Q: What surface does the binder cover?

A: A mostly helical patch of a probable bacterial branched-chain-amino-acid aminotransferase, where lysines and arginines surround exposed hydrophobic side chains. Every structure and binding outcome here comes from computation, not experiment.

Q: The target sequence is MSKQPVNPIDEERAGVGLPAPCVFVNGEAVTTVSAADRGLQYGDGLFETIAVAGGRLEFWDRHMARLIEGCSRLGLPAPDIEALANEAGILLNGQRVVEAVDAGVLKIMVTRGTGGRGYRMPDPIEATRIVSFHPAPDYPAAFARDGIRVRVCETRLAEQKQLAGIKHLNRLENVLARAEWDDPAIAEGLMCDQAGRVIEGVMTNLFCVTDGALRTPDLSRCGVAGIIRTLVMEIAEEKGIACEVTDISLKEALSSDDLFLTNSVIGLWPIRAVADQSFAIGPVTTKIRLALIDRRRAETKA

The starting binder, an 82-residue minibinder and our first template, is MRYKDWELDVAAYTENGVPVSDANLHLYKTVPADVLLTNVKTGRALYKQMKLPAQSYDAIIREARRIAIEYLERVLREQGRR

This is the structural model for those sequences.
């Protein structure tokens, strides 16, 4: 497994007070990439969004495993995990020293780099890696405690089994889905596939609770297999809560006792309303949410 | 943990939902803490939300449990009269 970032390469930086870098591109402190980069040209790459809490990168090994799997699936070279960890450590340390902050989001992107002709991949592949630090989003605490309002998106996910489950850069469907609303009272949108099965939220995975048991949509045809989605399934098993990965129609999802959404940044948000229909926040949703919070806190021992 | 027939699930976090630990507690005066109490025989659930002084993580969790047990005992005592 990948090495957890713990310290920057240079524990003592020269020139205390100089701006800390917020971005590395292939290990250089710059904010630019080639216009010919295939990430830009074709969305030919992958990304990870990693929460920073208490000065630590949450679930680093799980994020690296997903990135490695995505690279293998796309025929990209294995990412340089040591370089990623080192660059992440420098960015985190710089932010703590200069900005006195211990929370944020670390974003990693890996592309196939430049080269090739049209869709033909270059040989050899000189991958581009981008590591960037961003301020934590300012979500109300009420979202996690009281739940969110959600809509159902008109934009549908296309089936592509070859890409199902991986977090690739071809996110135009998600961009168009997000553009369907401006209402600040709506925090997320549910996305279905072409057959009307609910798959995920625009940036989240979905769980449904019925009679004390969990169901989560099957992601073998489309969707992104989230880190927190996997953690919820593990927590459910540990707590004796049945959890099934299955096809769920929108009608079936709306017939659930309660619903919740997950991703690496938000953790877990209960859903209190989908369009005109209200939902309670039940004890299963609450038990999973509290266990997940505790699991995130225990990060350093796992 | 268990208290009589009730299972207690406890967590503390920041106002933004980020987990608290001994590494970040000094940044806060108080932190939210939640306790879910579930009766293992009946499935009945009670939920208690609170804000507690940002002491050590273990102290916050211990105090949250103490307050939740007090609340539970009050609820059970009032229902037992019926």
């Amino acid at each position: 497994m990948s090495k957890q970032p713990v310290n920057p390469i240079d524990e003592e930086r020269a020139g205390v007070g100089l701006p800390a870098p917020c971005v590395f591109v292939n290990g250089e402190a710059v904010t630019t990439v080639s216009a010919a980069d295939r990430g830009l040209q074709y969305g030919d790459g992958l990304f990870e969004t990693i929460a920073v809490a208490g000065g630590r990168l949450e679930f680093w090994d799980r994020h690296m495993a997903r990135l490695i799997e995505g690279c293998s699936r796309l025929g990209l070279p294995a990412p340089d995990i040591e370089a990623l960890a080192n660059e992440a450590g420098i960015l985190l340390n710089g932010q703590r020293v200069v900005e006195a902050v211990d929370a944020g989001v670390l974003k990693i992107m890996v592309t196939r780099g430049t080269g090739g002709r049209g869709y033909r991949m270059p040989d050899p592949i000189e991958a581009t890696r981008i590591v960037s630090f961003h301020p934590a989003p300012d979500y109300p605490a009420a979202f996690a405690r009281d739940g969110i309002r959600v809509r159902v998106c008109e934009t549908r996910l296309a089936e592509q089994k070859q890409l199902a489950g991986i977090k690739h850069l071809n996110r135009l469907e998600n961009v168009l889905a997000r553009a369907e609303w401006d209402d600040p009272a709506i925090a997320e949108g549910l996305m279905c596939d072409q057959a009307g099965r609910v798959i995920e939220g625009v940036m989240t995975n979905l769980f449904c609770v019925t009679d004390g048991a969990l169901r989560t949509p099957d992601l073998s045809r489309c969707g992104v297999a989230g880190i927190i989605r996997t953690l919820v399934m593990e927590i459910a098993e540990e707590k004796g809560i049945a959890c099934e990965v299955t096809d769920i129609s929108l009608k079936e999802a709306l017939s659930s006792d309660d619903l919740f959404l997950t991703n690496s940044v938000i953790g877990l948000w209960p859903i209190r309303a989908v369009a005109d229909q209200s939902f309670a926040i039940g004890p299963v949703t609450t038990k999973i949410r509290l266990a997940l919070i505790d699991r995130r806190r225990a990060e350093t021992k796992a | 943990m268990r208290y009589k027939d009730w299972e207690l699930d406890v967590a503390a976090y920041t106002e933004n939902g980020v987990p608290v630990s001994d590494a970040n507690l000094h940044l806060y005066k108080t932190v939210p803490a939640d306790v879910l109490l579930t009766n293992v025989k009946t499935g009945r659930a009670l939920y208690k939300q609170m804000k507690l002084p940002a002491q050590s993580y273990d102290a916050i969790i211990r105090e949250a449990r103490r307050i939740a047990i007090e609340y539970l005992e009050r609820v059970l005592r009032e229902q037992g009269r019926r």

Binder Asp9 forms a salt bridge with target Lys239 and rests against Lys287, while Asn16 grazes target Tyr139. Does D9Q+N16L impair binding?

A: Yes, predicted binding is severely impaired. No reliable pose emerges, so new contacts are unknown. Glutamine lacks the charge that pairs with lysine, a plausible cause, though N16L may contribute.

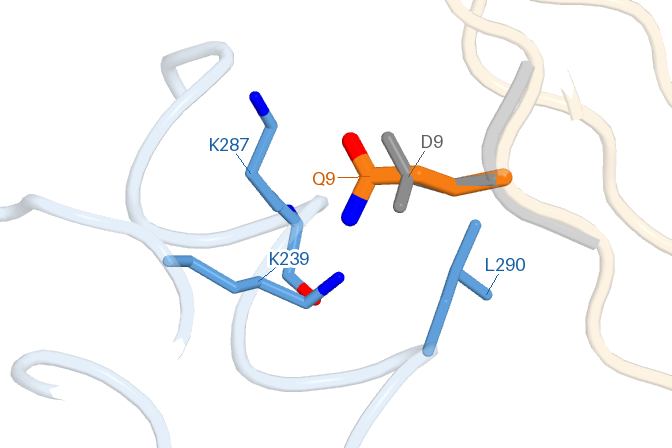
D9Q overlaid on the template's pose near Lys239, Lys287 and Leu290, with the old side chain gray, the new one orange and target residues blue. Throughout, dashed lines are the polar contacts of just the one model drawn; some don't hold up in repeat predictions, and the text doesn't count them.

Q: Binder Asp34 pairs with target Arg145 and Arg289 and touches Leu290; Thr38 brushes target Lys287. How would affinity compare with D34N+T38Q?

A: Predicted affinity is far lower, and the binder's placement becomes uncertain. Asparagine keeps aspartate's size but not its charge, which probably matters between arginines. T38Q cannot be excluded.

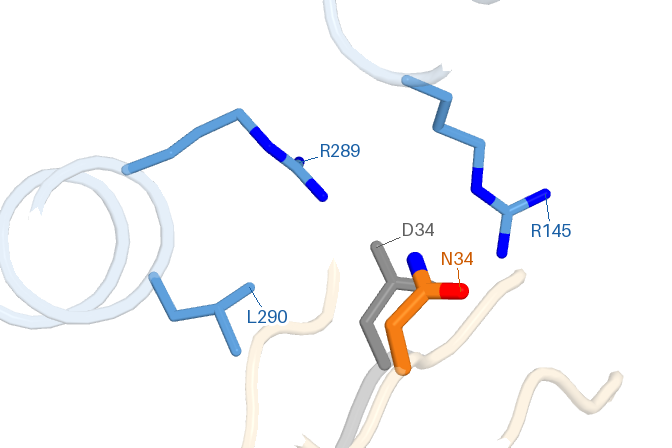
D34N overlaid on the template's pose near target Arg145, Arg289 and Leu290.

Q: Binder Asp22, in a loop, and Arg62, in the helix, make no lasting target contact. Is D22E+R62E beneficial, detrimental or neutral?

A: Beneficial in the prediction, so this becomes the template. Neither glutamate engages the target, and binder Tyr57 loses its hydrogen bond to target Arg297, so contacts don't explain the gain. A more negative binder may suit this basic surface.

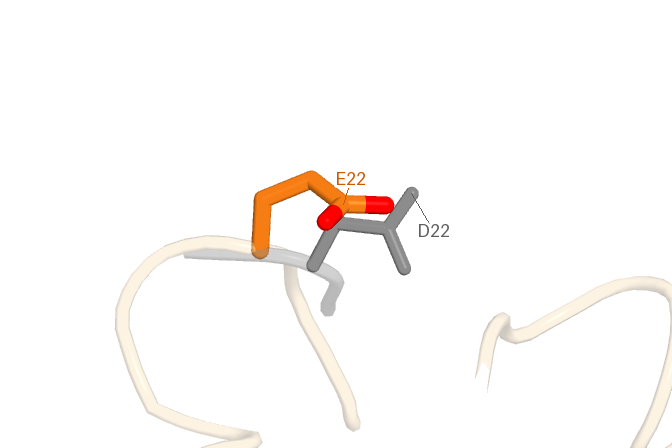
D22E, with no target residue close enough to draw.

Q: Binder Asp9 now pairs with both target Lys239 and Lys287, and Gln49 lies against target Arg145. Could D9E+Q49A boost binding?

A: No, it is predicted to reduce binding. Glu9 keeps the salt bridges, while Ala49 falls out of contact. That suggests the truncation is costly, although the longer acid might also fit less well.

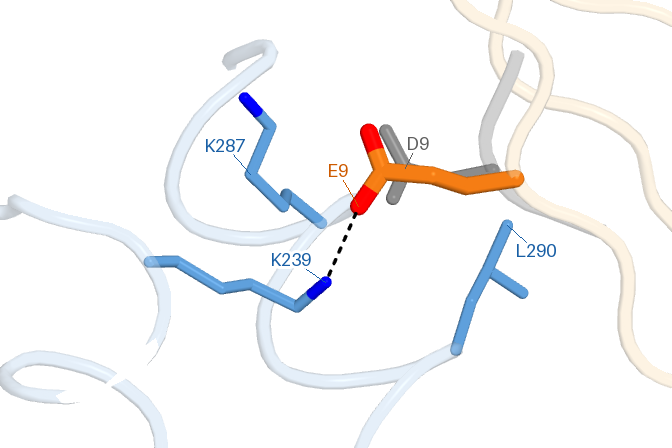
D9E beside target Lys239, Lys287 and Leu290.

Q: Binder Leu27 leans on target Asp102, Asp34 bridges the target arginines, and Gln49 meets Arg145. What's the verdict on L27Q+D34Q+Q49V?

A: Strongly unfavorable for predicted binding, with no trustworthy pose. Removing the charge at position 34 again accompanies a collapse, but with other replacements present its role remains an inference.

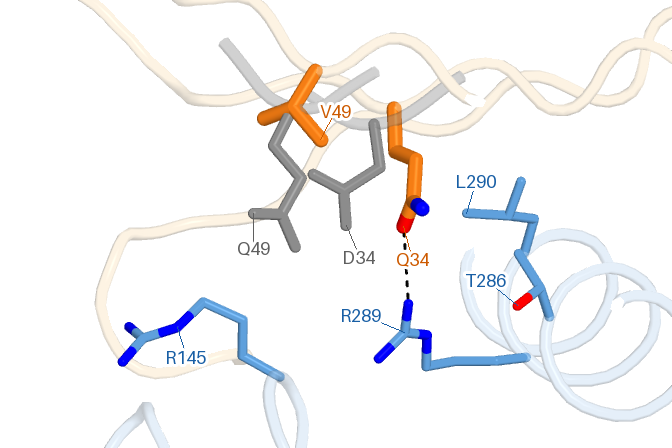
D34Q+Q49V near target Arg145, Thr286, Arg289 and Leu290.

Q: Binder Ala12 and Gly17 only skim target Ile293 and Arg296 respectively, and Leu27 touches Asp102. Does A12R+G17S+L27F weaken binding?

A: Yes, drastically in the model, which cannot place the binder with confidence. All three residues grow, so crowding is possible, and Arg12 adds positive charge near a basic surface.

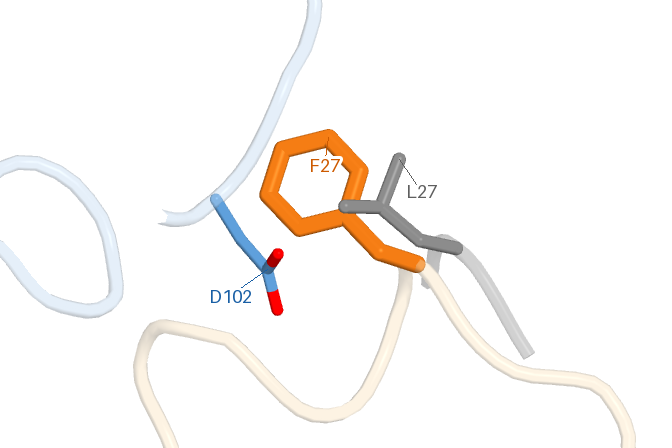
L27F overlaid on the template's pose beside target Asp102.

Q: Binder Ala23 touches target Gly54, Leu36 lies across target Pro283, Thr286 and Lys287, and Ala45 meets Pro283. Imagine the template with A23T+L36E+A45Y. How does affinity compare?

A: It is expected to be much lower, and no dependable pose remains. Glutamate would put charge where leucine covers the target helix, and tyrosine may be too bulky for alanine's space.

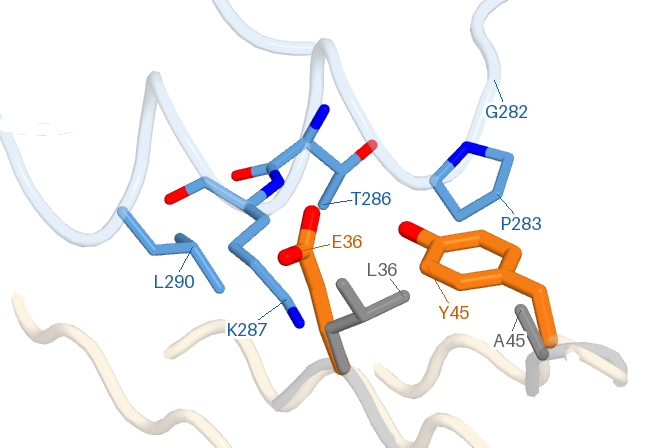
L36E+A45Y overlaid on the template's pose near target Pro283, Thr286, Lys287 and Leu290.

Q: Binder Pro19 nestles against target Arg296 and Arg297, and Gln49 against Arg145. Which label fits P19E+Q49M?

A: Highly detrimental, by prediction, leaving the pose unresolved. An acid near arginines looks attractive, but proline's ring may supply packing and loop rigidity that glutamate cannot. Q49M could also be responsible.

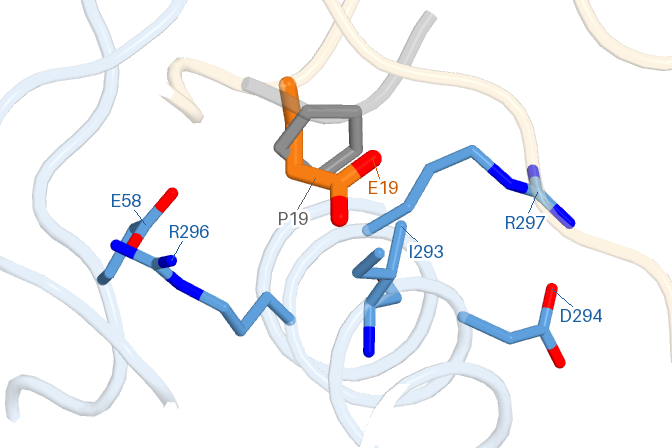
P19E near target Glu58, Ile293, Asp294, Arg296 and Arg297.

Q: Binder Ala11 sits on target Leu290 and Ile293, and Leu36 on the same helix. Tyr57 hydrogen-bonds to target Asp294 and touches Arg297. Could A11G+L36Y+Y57M strengthen binding?

A: No, predicted binding drops sharply, without a credible pose. Glycine removes a methyl group from the hydrophobic patch and may loosen the strand, tyrosine may crowd position 36, and methionine lacks Tyr57's hydroxyl. Their effects cannot be separated.

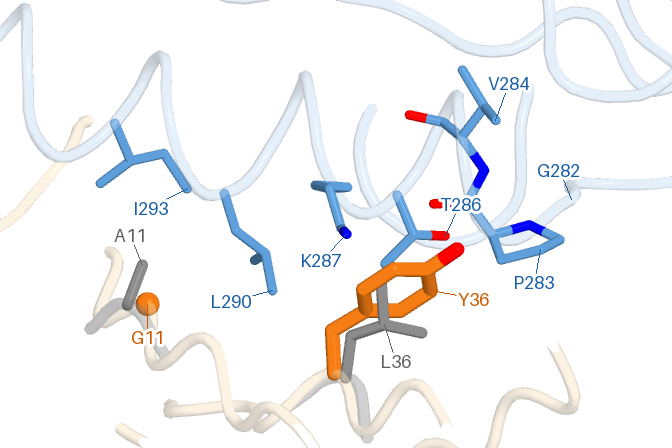
L36Y+A11G overlaid on the template's pose near target Pro283, Thr286, Lys287, Leu290 and Ile293.

Q: Binder Pro32 grazes target Arg145, and Ala45 rests on target Pro283. What's the verdict on P32V+A45D?

A: Unfavorable, with weaker predicted binding. Val32 makes no steady contact, and binder Ala23 leaves target Gly54. Asp45 still touches Pro283, but a carboxylate against a nonpolar ring plausibly loses hydration without gaining a partner.

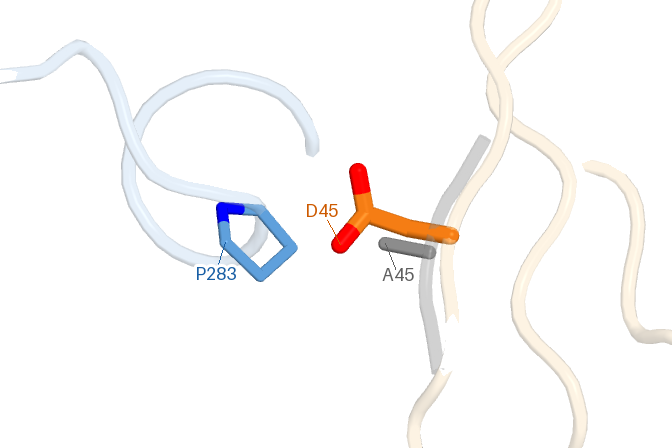
A45D beside target Pro283.

Q: Binder Val20 makes a backbone hydrogen bond to target Arg297, and Pro32 skims Arg145. Tyr47 touches target Thr286 and hydrogen-bonds to Arg289. Does V20I+P32N+Y47L impair binding?

A: No, predicted binding improves, and this is the new template. Ile20 keeps the backbone bond, Asn32 stays clear of the target, and Leu47 still covers Thr286 but loses the bond to Arg289. That bond seems dispensable; leucine may fit better, though no single replacement earns the credit.

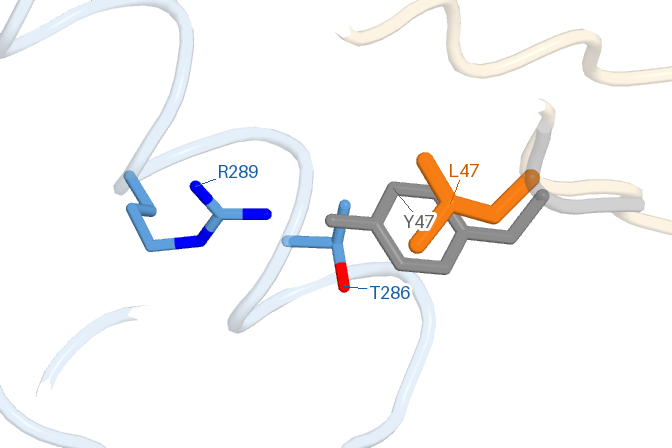
Y47L beside target Thr286 and Arg289.

Q: Binder Lys29, Arg44 and Gln79 have no steady target partners. How would affinity compare with K29G+R44Q+Q79E?

A: Predicted affinity is roughly unchanged, so the template stays. The new residues also make no lasting contact, and binder Tyr28 stops packing against target Asp102. Extra negative charge evidently doesn't guarantee a gain.

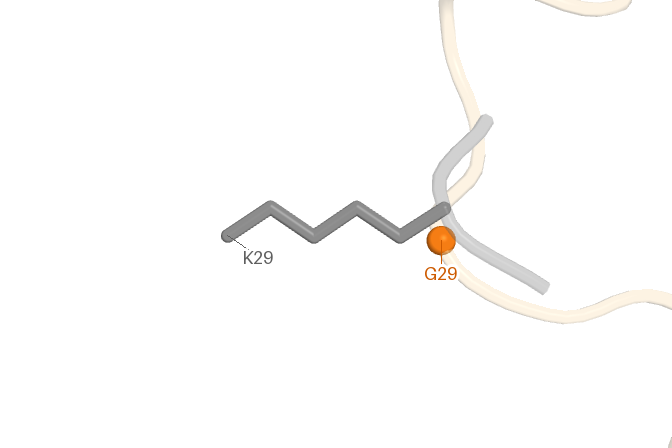
K29G, with no target residue within drawing range.

Q: Binder Asn16 brushes target Asp102, Ile20 bonds through its backbone to Arg297, and His26 has no stable contact. Which label fits N16S+I20V+H26G?

A: Neutral in the model, and it isn't carried forward. Ser16 still brushes Asp102, Gly26 stays clear, and Val20 only grazes Arg297. Binder Pro19 gains contact with target Ile293, while Asn24 leaves Gly54. Restoring valine without clear cost hints that V20I didn't drive the earlier gain.

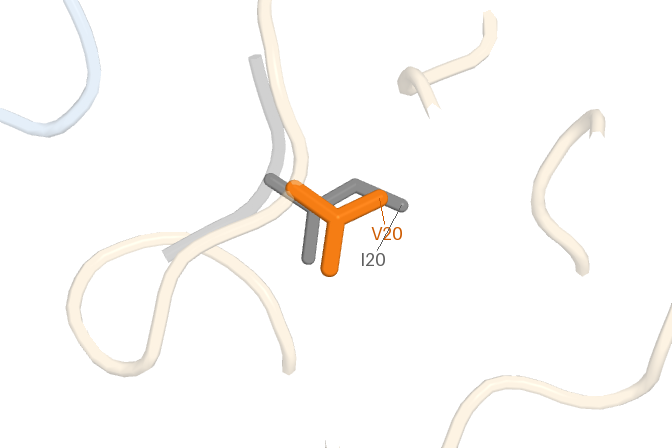
I20V, with no target residue near enough to show.

Q: Binder Thr38 now has no steady contact, and Tyr57 lies against target Arg297. Could T38E+Y57H boost binding?

A: No, predicted binding stays about level, and the template stands. Glu38 gains a salt bridge to target Lys287, and His57 adds a hydrogen bond to Arg297 while keeping the packing. Such polar bonds may merely replace bonds to water.

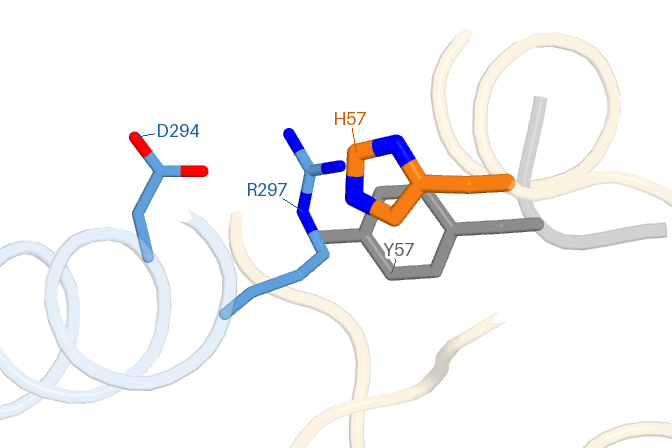
Y57H beside target Asp294 and Arg297.

Q: Which design is best overall?

A: The one carrying D22E+R62E and V20I+P32N+Y47L, predicted to bind far better than the start, with a confidently modelled interface. Its sequence is MRYKDWELDVAAYTENGVPISEANLHLYKTVNADVLLTNVKTGRALLKQMKLPAQSYDAIIEEARRIAIEYLERVLREQGRR

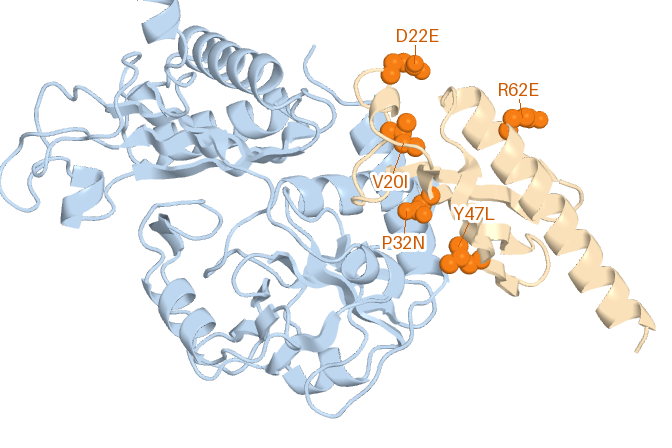
The final complex, target pale blue and binder pale orange, with side chains that differ from the start as orange spheres.

Q: What does this target want from a binder?

A: The predictions favor acids at binder positions 9 and 34, facing target Lys239 and Arg289, around compact nonpolar side chains: Ala11 on Leu290 and Ile293, Leu36 and Leu47 on Thr286, and Ala45 on Pro283. Binder Tyr13 also covers target Ile293, Pro19 and a ring at position 57 meet Arg297, and the loop holding Asn24, Leu27 and Tyr28 reaches Asp102.

Because the replacements came in groups, the cautions are inferences. The predictions argue against neutralizing those acids, putting charge or bulk at positions 36 and 45, and replacing Pro19 or Gln49 casually. Extra polar bonds at the rim need not raise predicted affinity.